The target is a bacterial nucleoside 2-deoxyribosyltransferase.

Target sequence: MKRIYLASPLGFATSTMAFMGDLVAALEPIVAVENPWDKTEFSEAILACSTIDSYAERIAKLEAINFEIGRSNTEMIDRSDAVFAVLDGVDVDSGTAAEIGYAFGTGKKVYGIRTDFRLAGDNLGSTVNLQIEYFIHASGGRIVSTVDDLVECGRELSSSLA

Starting minibinder sequence: EKKKLTKKQKAIMLSIAIHQFYGGGYIDGEELEEELEKMSEEELNKAIKKHMAKQFGDVLEKYYDIDDN

Folding the sequences together gives this model.
């Protein structure tokens, strides 16, 4: 079964967590989903920082945890066959954009889903930031506008020999 | 054995949650902690449970006694 990394900001807001659940449920029959929002292993370390009395020491510890989260996400992308990115919002989320760039640069195919009707491109002719749009298409992927179409991208990936 | 937090530590925990979930990039974290410490402990307990239930709820329930005095 092919594996995908779900690059999204959907875990930041209650209103978007339901959509994230819908995406994962629709994709899981077809591809193995690496969803970084399912990893709770850092939550214990983050909350334990509440007992560090020194503000400077607490911030240094939180910074170290943030680097480990970044390493964990990078490892998840590295072991995935493709990245599926959620592009909704007035701008593409900066973490998602960084993950798209990393995935393209390391030879991963990138598919995007944008259900947001608003254009977010810097220039006419682009749906989202032109660099993100280029990376998705140059990777061999595409941007779709519905969950059903993203599921079809998953079927295409599962049918590929590579 | 669940951990008991001081009122100051509860304010710190709530500050971490606010920064994590509500765009804390514009809020000086040390100043936020000082302001949150002005809340009553009852208010802090309620706010912690309300704002951390999503991502941290299992960790809170397993390791921390928030309602304890």
């Amino acid at each position: 079964m092919k594996r995908i990394y779900l690059a999204s900001p959907l875990g930041f807001a209650t209103s978007t967590m339901a959509f994230m659940g819908d995406l994962v449920a629709a994709l899981e029959p077809i591809v193995a989903v690496e969803n970084p929002w399912d990893k709770t292993e850092f939550s214990e370390a983050i909350l334990a920082c509440s007992t560090i009395d020194s503000y400077a020491e607490r911030i240094a510890k939180l910074e170290a945890i943030n680097f480990e989260i970044g390493r964990s996400n990078t490892e998840m992308i590295d072991r995935s066959d493709a990245v599926f990115a959620v592009l909704d919002g007035v701008d593409v989320d900066s973490g998602t954009a960084a993950e798209i760039g990393y995935a393209f640069g390391t030879g991963k195919k990138v598919y995007g889903i944008r259900t947001d009707f608003r254009l977010a491109g810097d220039n006419l002719g682009s749906t989202v930031n032109l660099q993100i749009e280029y990376f998705i298409h140059a990777s061999g992927g595409r941007i779709v506008s519905t969950v059903d179409d993203l599921v079809e991208c998953g079927r295409e990936l599962s049918s590929s020999l590579a | 054995e669940k951990k008991k937090l001081t009122k100051k530590q509860k304010a710190i925990m709530l500050s971490i949650a606010i920064h994590q979930f509500y765009g804390g990039g514009y809020i000086d974290g040390e100043e936020l902690e000082e302001e949150l410490e002005k809340m009553s402990e009852e208010e802090l307990n309620k706010a912690i449970k309300k704002h951390m239930a999503k991502q941290f709820g299992d960790v809170l329930e397993k390791y921390y006694d928030i309602d304890d005095n």

Nothing here is measured: both the structures and the effects on binding are computed predictions.

## Variant 1: positions 55 and 64

With leucine in place of both Gln55 and Tyr64 of the binder, predicted affinity falls sharply. In the parent sequence, Gln55 only grazes the target's Ser43, while Tyr64 rests against its Leu47 and hydrogen-bonds to its Ala48 backbone. Leucine's side chain cannot form that bond, but the variant has no reliable pose, and neither mutation can be blamed alone.

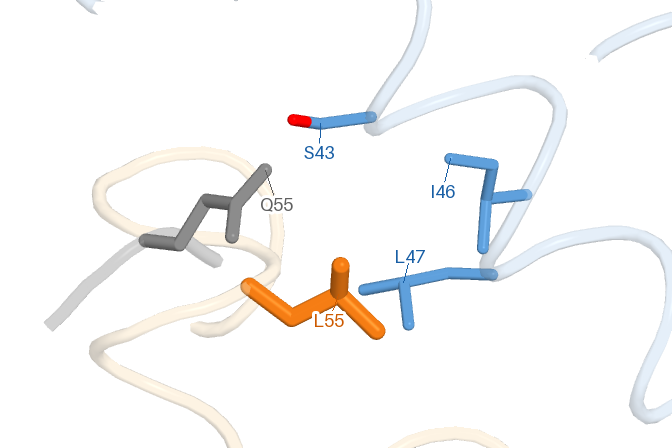
Leucine (orange) in place of Gln55 (gray), overlaid on the parent's pose, with target residues Ser43, Ile46 and Leu47 (blue). Only one of the repeated predictions is pictured each time, with dashes for its possible hydrogen bonds; the text goes by what most predictions agree on, which may be fewer bonds.

## Variant 2: position 59

Phenylalanine in place of Val59 is inferior by the score. The valine, on the binder's fourth helix, fits against Ser43, Glu44 and Leu47 of a target helix. An aromatic ring may be too bulky there, though the modelled complex is too uncertain to show a clash.

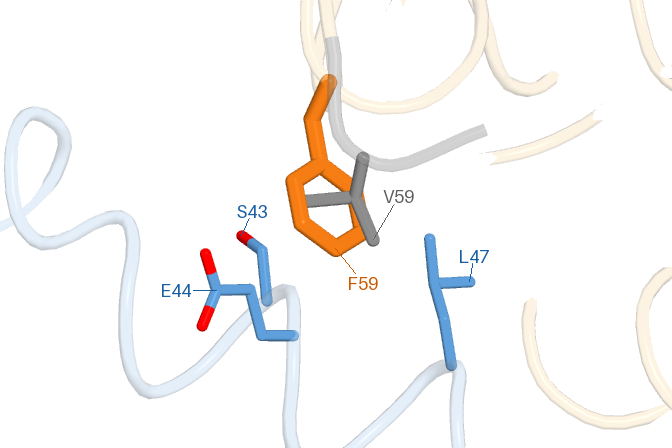
Phenylalanine in place of Val59, with target residues Ser43, Glu44 and Leu47.

## Variant 3: position 12

Predicted affinity is much lower with glutamate in place of Ile12. From the binder's first helix, isoleucine leans against the target's Ser50 and Arg58. Glutamate could in principle pair with that arginine, but no dependable pose emerges, suggesting that nonpolar packing matters more here.

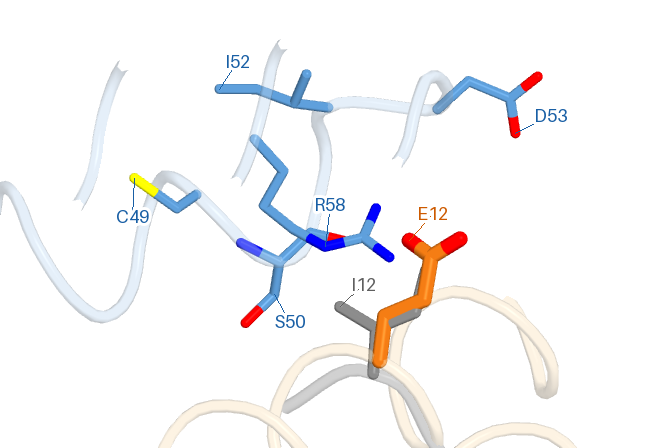
Glutamate in place of Ile12, overlaid on the parent's pose, with target residues Cys49, Ser50 and Arg58.

## Variant 4: position 13

Leucine in place of Met13 causes a large fall in predicted affinity. Methionine lies across the target's Leu47 and Ser50, whereas the variant cannot be placed with confidence. Both side chains are hydrophobic, so shape is the likelier cause: branched leucine may not fit where a slender, flexible chain does.

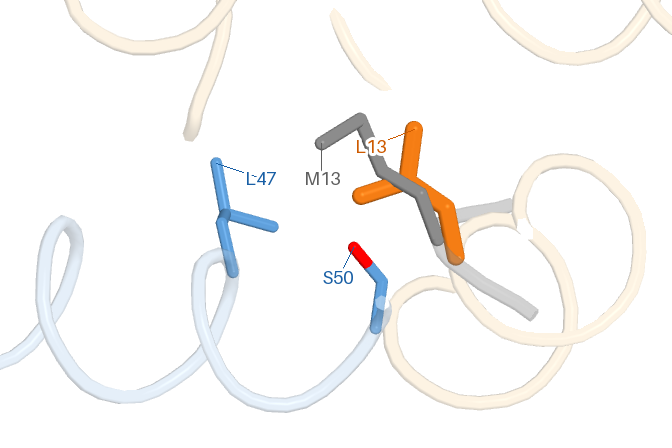
Leucine in place of Met13, with target residues Leu47 and Ser50.

## Variant 5: positions 12 and 21

Threonine in place of Ile12, together with leucine in place of Phe21, is far inferior by the score and leaves the pose uncertain. Threonine offers less nonpolar surface to the target's Ser50 and Arg58, which fits the glutamate result. However, removing Phe21, which brushes the target's Phe12, may also contribute.

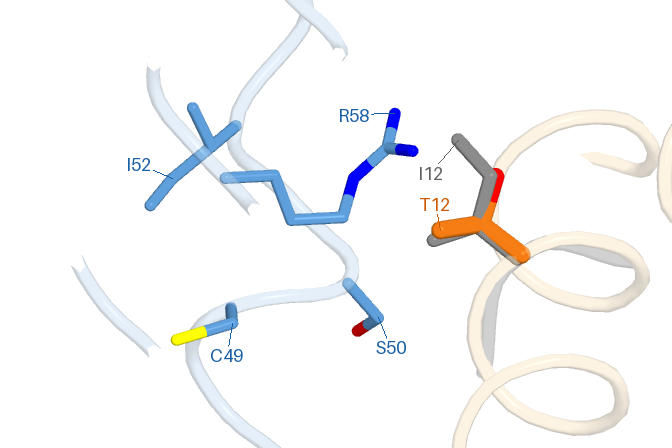
Threonine in place of Ile12, with target residues Cys49, Ser50 and Arg58.

## Variant 6: position 33

With histidine in place of Glu33, predicted affinity is far lower. The glutamate, on the binder's second helix, lies against the target's Tyr55 and forms a salt bridge with its Arg58. Histidine lacks the negative charge, which plausibly explains why no convincing complex is found.

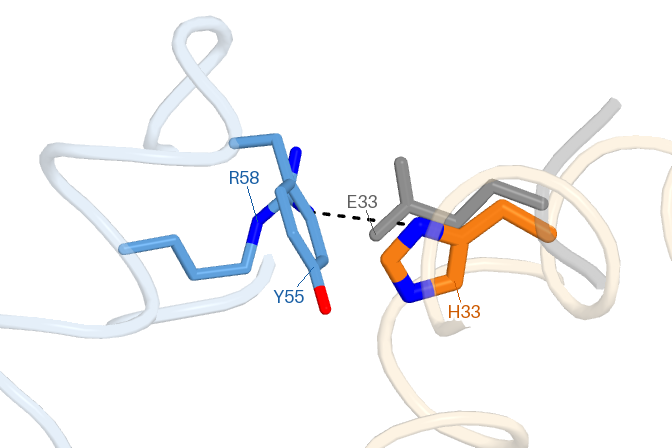
Histidine in place of Glu33, with target residues Tyr55 and Arg58.

## Variant 7: position 55

Predicted affinity falls steeply with methionine in place of the binder's Gln55, and the pose becomes unreliable. Glutamine's faint contact with the target's Ser43 hardly explains so large an effect. Since methionine is similar in size, the polar amide may be what matters.

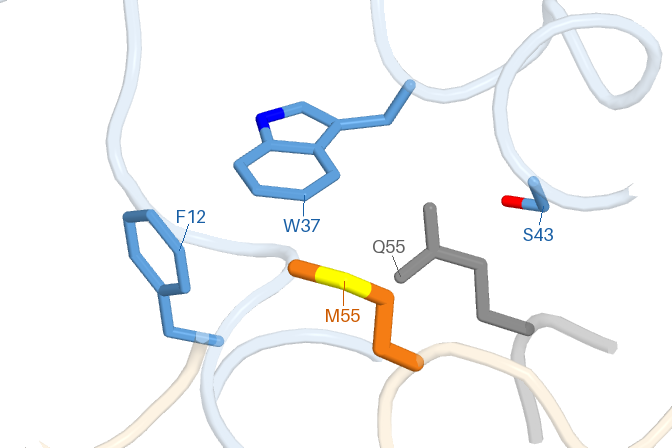
Methionine in place of Gln55, with target residues Phe12, Trp37 and Ser43.

## Variant 8: positions 29 and 59

Glutamate in place of Gly29 and arginine in place of Val59 make a variant much inferior by the score. Gly29 skims the target's Tyr55, and Val59 sits against its Ser43, Glu44 and Leu47. Either larger side chain could crowd the interface, as suspected for phenylalanine at 59, but the variant yields no trustworthy pose to check.

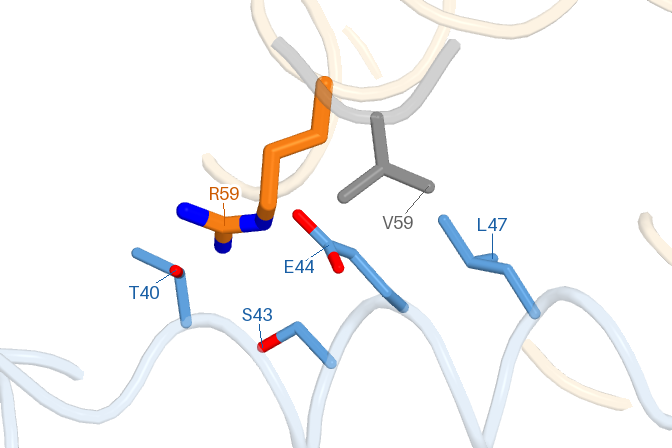
Arginine in place of Val59, with target residues Ser43, Glu44 and Leu47.

## Variant 9: positions 54 and 56

With glycine in place of Lys54 and tyrosine in place of Phe56, predicted affinity rises. The lysine, in a binder loop, only grazes the target's Thr14, while glycine lightly meets Gly11, Phe12, Thr14 and Met17. Tyrosine keeps phenylalanine's contacts with the target's Ser43, Ile46 and Leu47, and the binder's Ile16 gains the target's Leu62.

Glycine may let the loop settle closer, though the two mutations cannot be separated. This variant becomes the parent sequence.

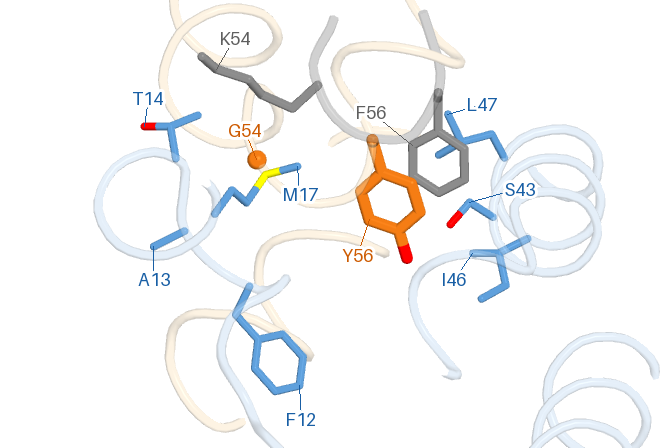
Glycine in place of Lys54 and tyrosine in place of Phe56, with target residues Phe12, Thr14, Met17, Ser43, Ile46 and Leu47.

## Variant 10: positions 55 and 64

Predicted affinity is lower with tyrosine in place of Gln55 and phenylalanine in place of Tyr64. In the new parent, Gln55 touches the target's Trp37 and shares a backbone hydrogen bond with its Gly11. Tyrosine keeps Trp37 and bonds to Ser43 but loses the Gly11 bond, while Phe64 adds the target's Ala48 to its Leu47 contact.

The binder's Gln9 gains a contact, but Met13, Tyr56 and Val59 lose the target's Ser50, Ile46 and Leu47, respectively. The pair of mutations may unsettle the surrounding packing.

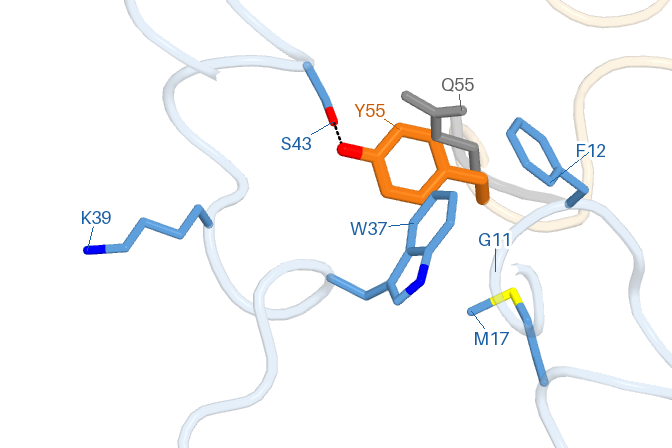
Tyrosine in place of Gln55, with target residues Gly11, Trp37 and Ser43.

## Variant 11: position 63

Arginine in place of Tyr63 leaves predicted affinity essentially unchanged. Tyrosine, on the fourth helix, rests against the target's Glu44 and hydrogen-bonds to it; arginine forms a salt bridge instead. One polar interaction seems to compensate for the other, and the parent keeps its tyrosine.

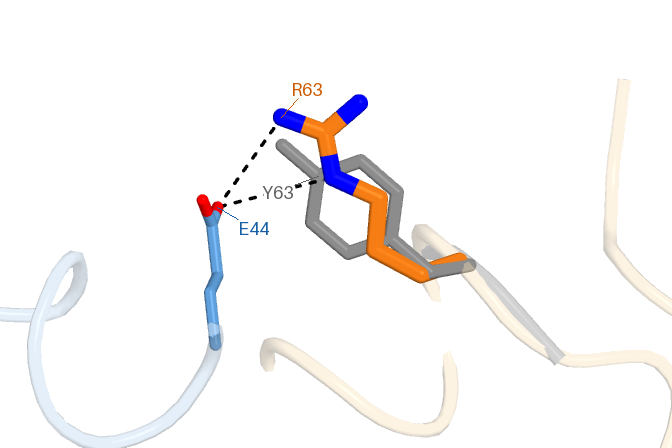
Arginine in place of Tyr63, with target residue Glu44.

## Variant 12: position 16

Valine in place of Ile16 is inferior by the score. From the first helix, isoleucine reaches the target's Cys49, Ser50 and Leu62, whereas valine makes only glancing contact with Ile46 and Leu62. One carbon shorter, it probably leaves this largely nonpolar patch underfilled.

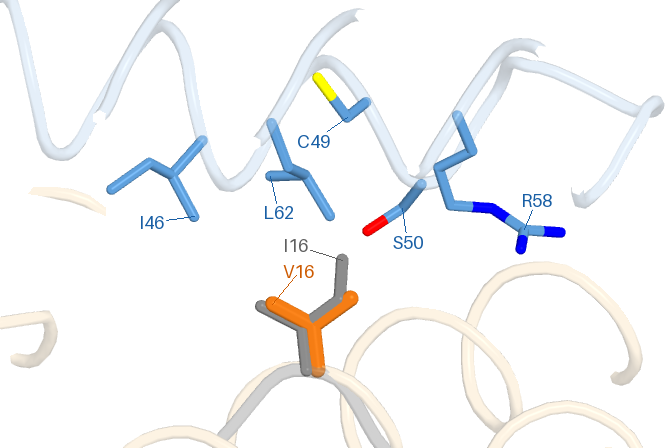
Valine in place of Ile16, with target residues Ile46, Cys49, Ser50 and Leu62.

## Variant 13: position 27

With leucine in place of Ile27, predicted affinity is about the same. Neither residue makes lasting contact with the target from this binder loop, so little change is unsurprising. The mutation is not carried forward.

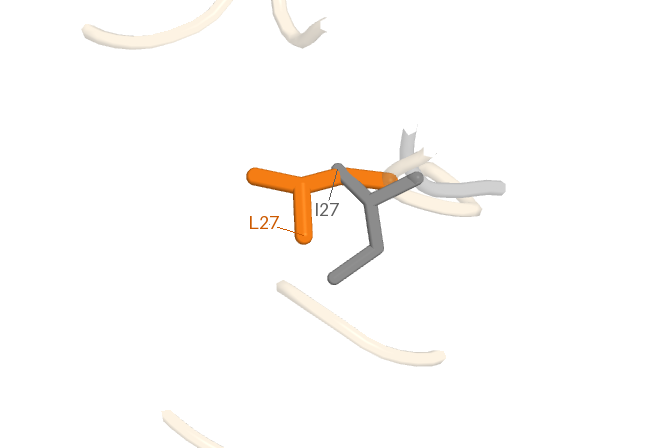
Leucine in place of Ile27, with no target residue near enough to draw.

## Variant 14: position 60

Valine in place of Leu60 is superior by the score. Leucine presses against the target's Leu47, which valine scarcely reaches, and the binder's Met13 and Tyr64 loosen from the target's Ser50 and Leu47. In exchange, the Gly54 backbone hydrogen-bonds to the target's Thr14, and Gln55 bonds to the target's Trp37 backbone and meets its Thr40.

A smaller side chain may let the fourth helix reseat, favoring the polar contacts near its start. This variant is the new parent sequence.

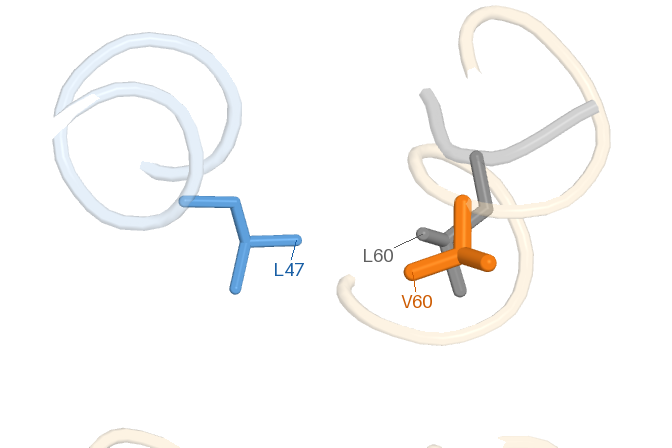
Valine in place of Leu60, with target residue Leu47.

## Variant 15: position 55

Predicted affinity falls with isoleucine in place of Gln55. Isoleucine preserves the backbone bond to the target's Gly11 and the packing against Trp37, Thr40 and Ser43. It loses glutamine's hydrogen bonds to Ser43 and the Trp37 backbone, which points to the amide as the valuable feature. None of the other replacements tried here has one either.

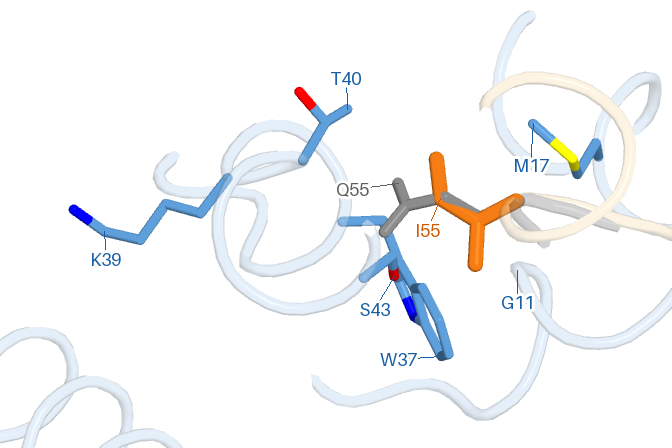
Isoleucine in place of Gln55, with target residues Gly11, Trp37, Thr40 and Ser43.

## Variant 16: position 20

With leucine in place of Gln20, predicted affinity is higher. Neither residue contacts the target consistently, so the effect appears indirect; leucine may steady the first helix within the binder's fold. Met13 regains the target's Ser50 as Ile16 loses it, and Tyr56 now reaches the target's Phe12. The mutation joins the parent sequence.

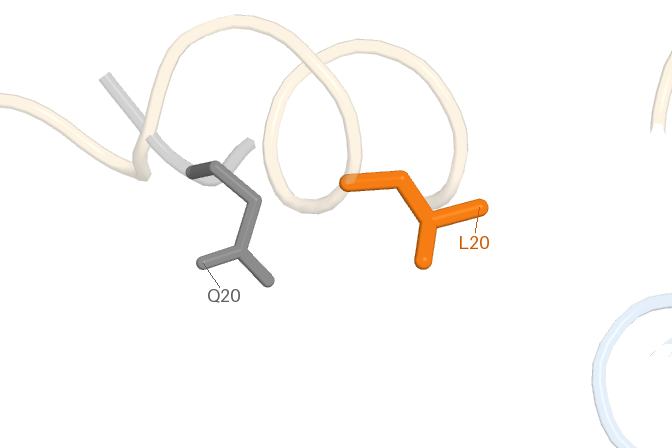
Leucine in place of Gln20, with the previous binder overlaid on the new pose and no target residue near enough to draw.

## Variant 17: position 64

Histidine in place of Tyr64 is far inferior by the score. By now this loop tyrosine only brushes the target's Leu47 and Ala48. Histidine still grazes Leu47, and the binder's Ile16 regains the target's Ser50. These small shifts do not explain so large a loss, and tyrosine stays.

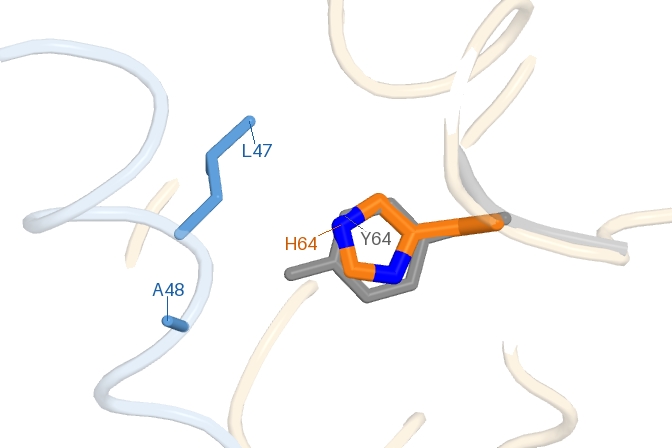
Histidine in place of Tyr64, with target residues Leu47 and Ala48.

## The resulting design

Variant 16 is the best overall, with a confidently modelled interface and a predicted affinity far higher than the starting design's. It carries leucine in place of Gln20, glycine in place of Lys54, tyrosine in place of Phe56 and valine in place of Leu60.

Final sequence: EKKKLTKKQKAIMLSIAIHLFYGGGYIDGEELEEELEKMSEEELNKAIKKHMAGQYGDVVEKYYDIDDN

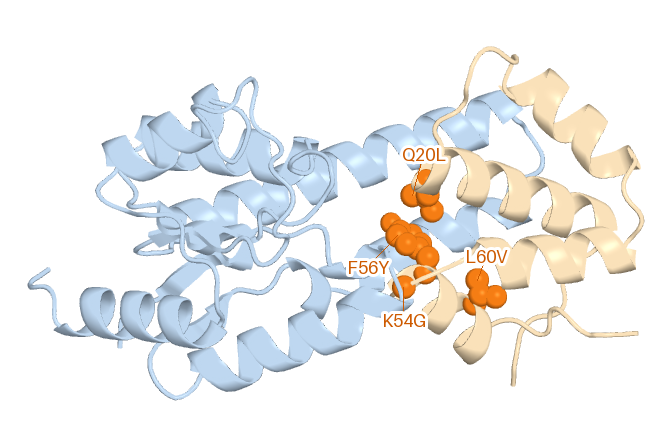
The final complex, with the target pale blue, the binder pale orange and the mutated side chains as orange spheres.

## What the predictions favor

Around the target's Leu47, Cys49 and Ser50, the predictions favor closely fitted nonpolar side chains: the binder's Ile12, Met13, Ile16 and Val59, supported by Met52. An aromatic ring at 56 spans the target's Phe12, Ser43, Ile46 and Leu47. Valine is preferred to leucine at 60, and leucine to glutamine at 20, probably for indirect reasons.

Polar contacts flank this packing. The binder's Glu33 pairs with the target's Arg58 and, with Glu30, lies against the target's Tyr55. The binder's Gln55 bonds to the target's Gly11, Trp37 and Ser43, while Gly54, introduced together with Tyr56, bonds to its Thr14. Either tyrosine or arginine at 63 serves the target's Glu44.

The predictions argue against polar residues at binder position 12, leucine at 13, a shorter side chain at 16, bulk at 59, and losing the charge at 33 or the amide at 55. They also favor keeping Tyr64, although its contacts do not show why.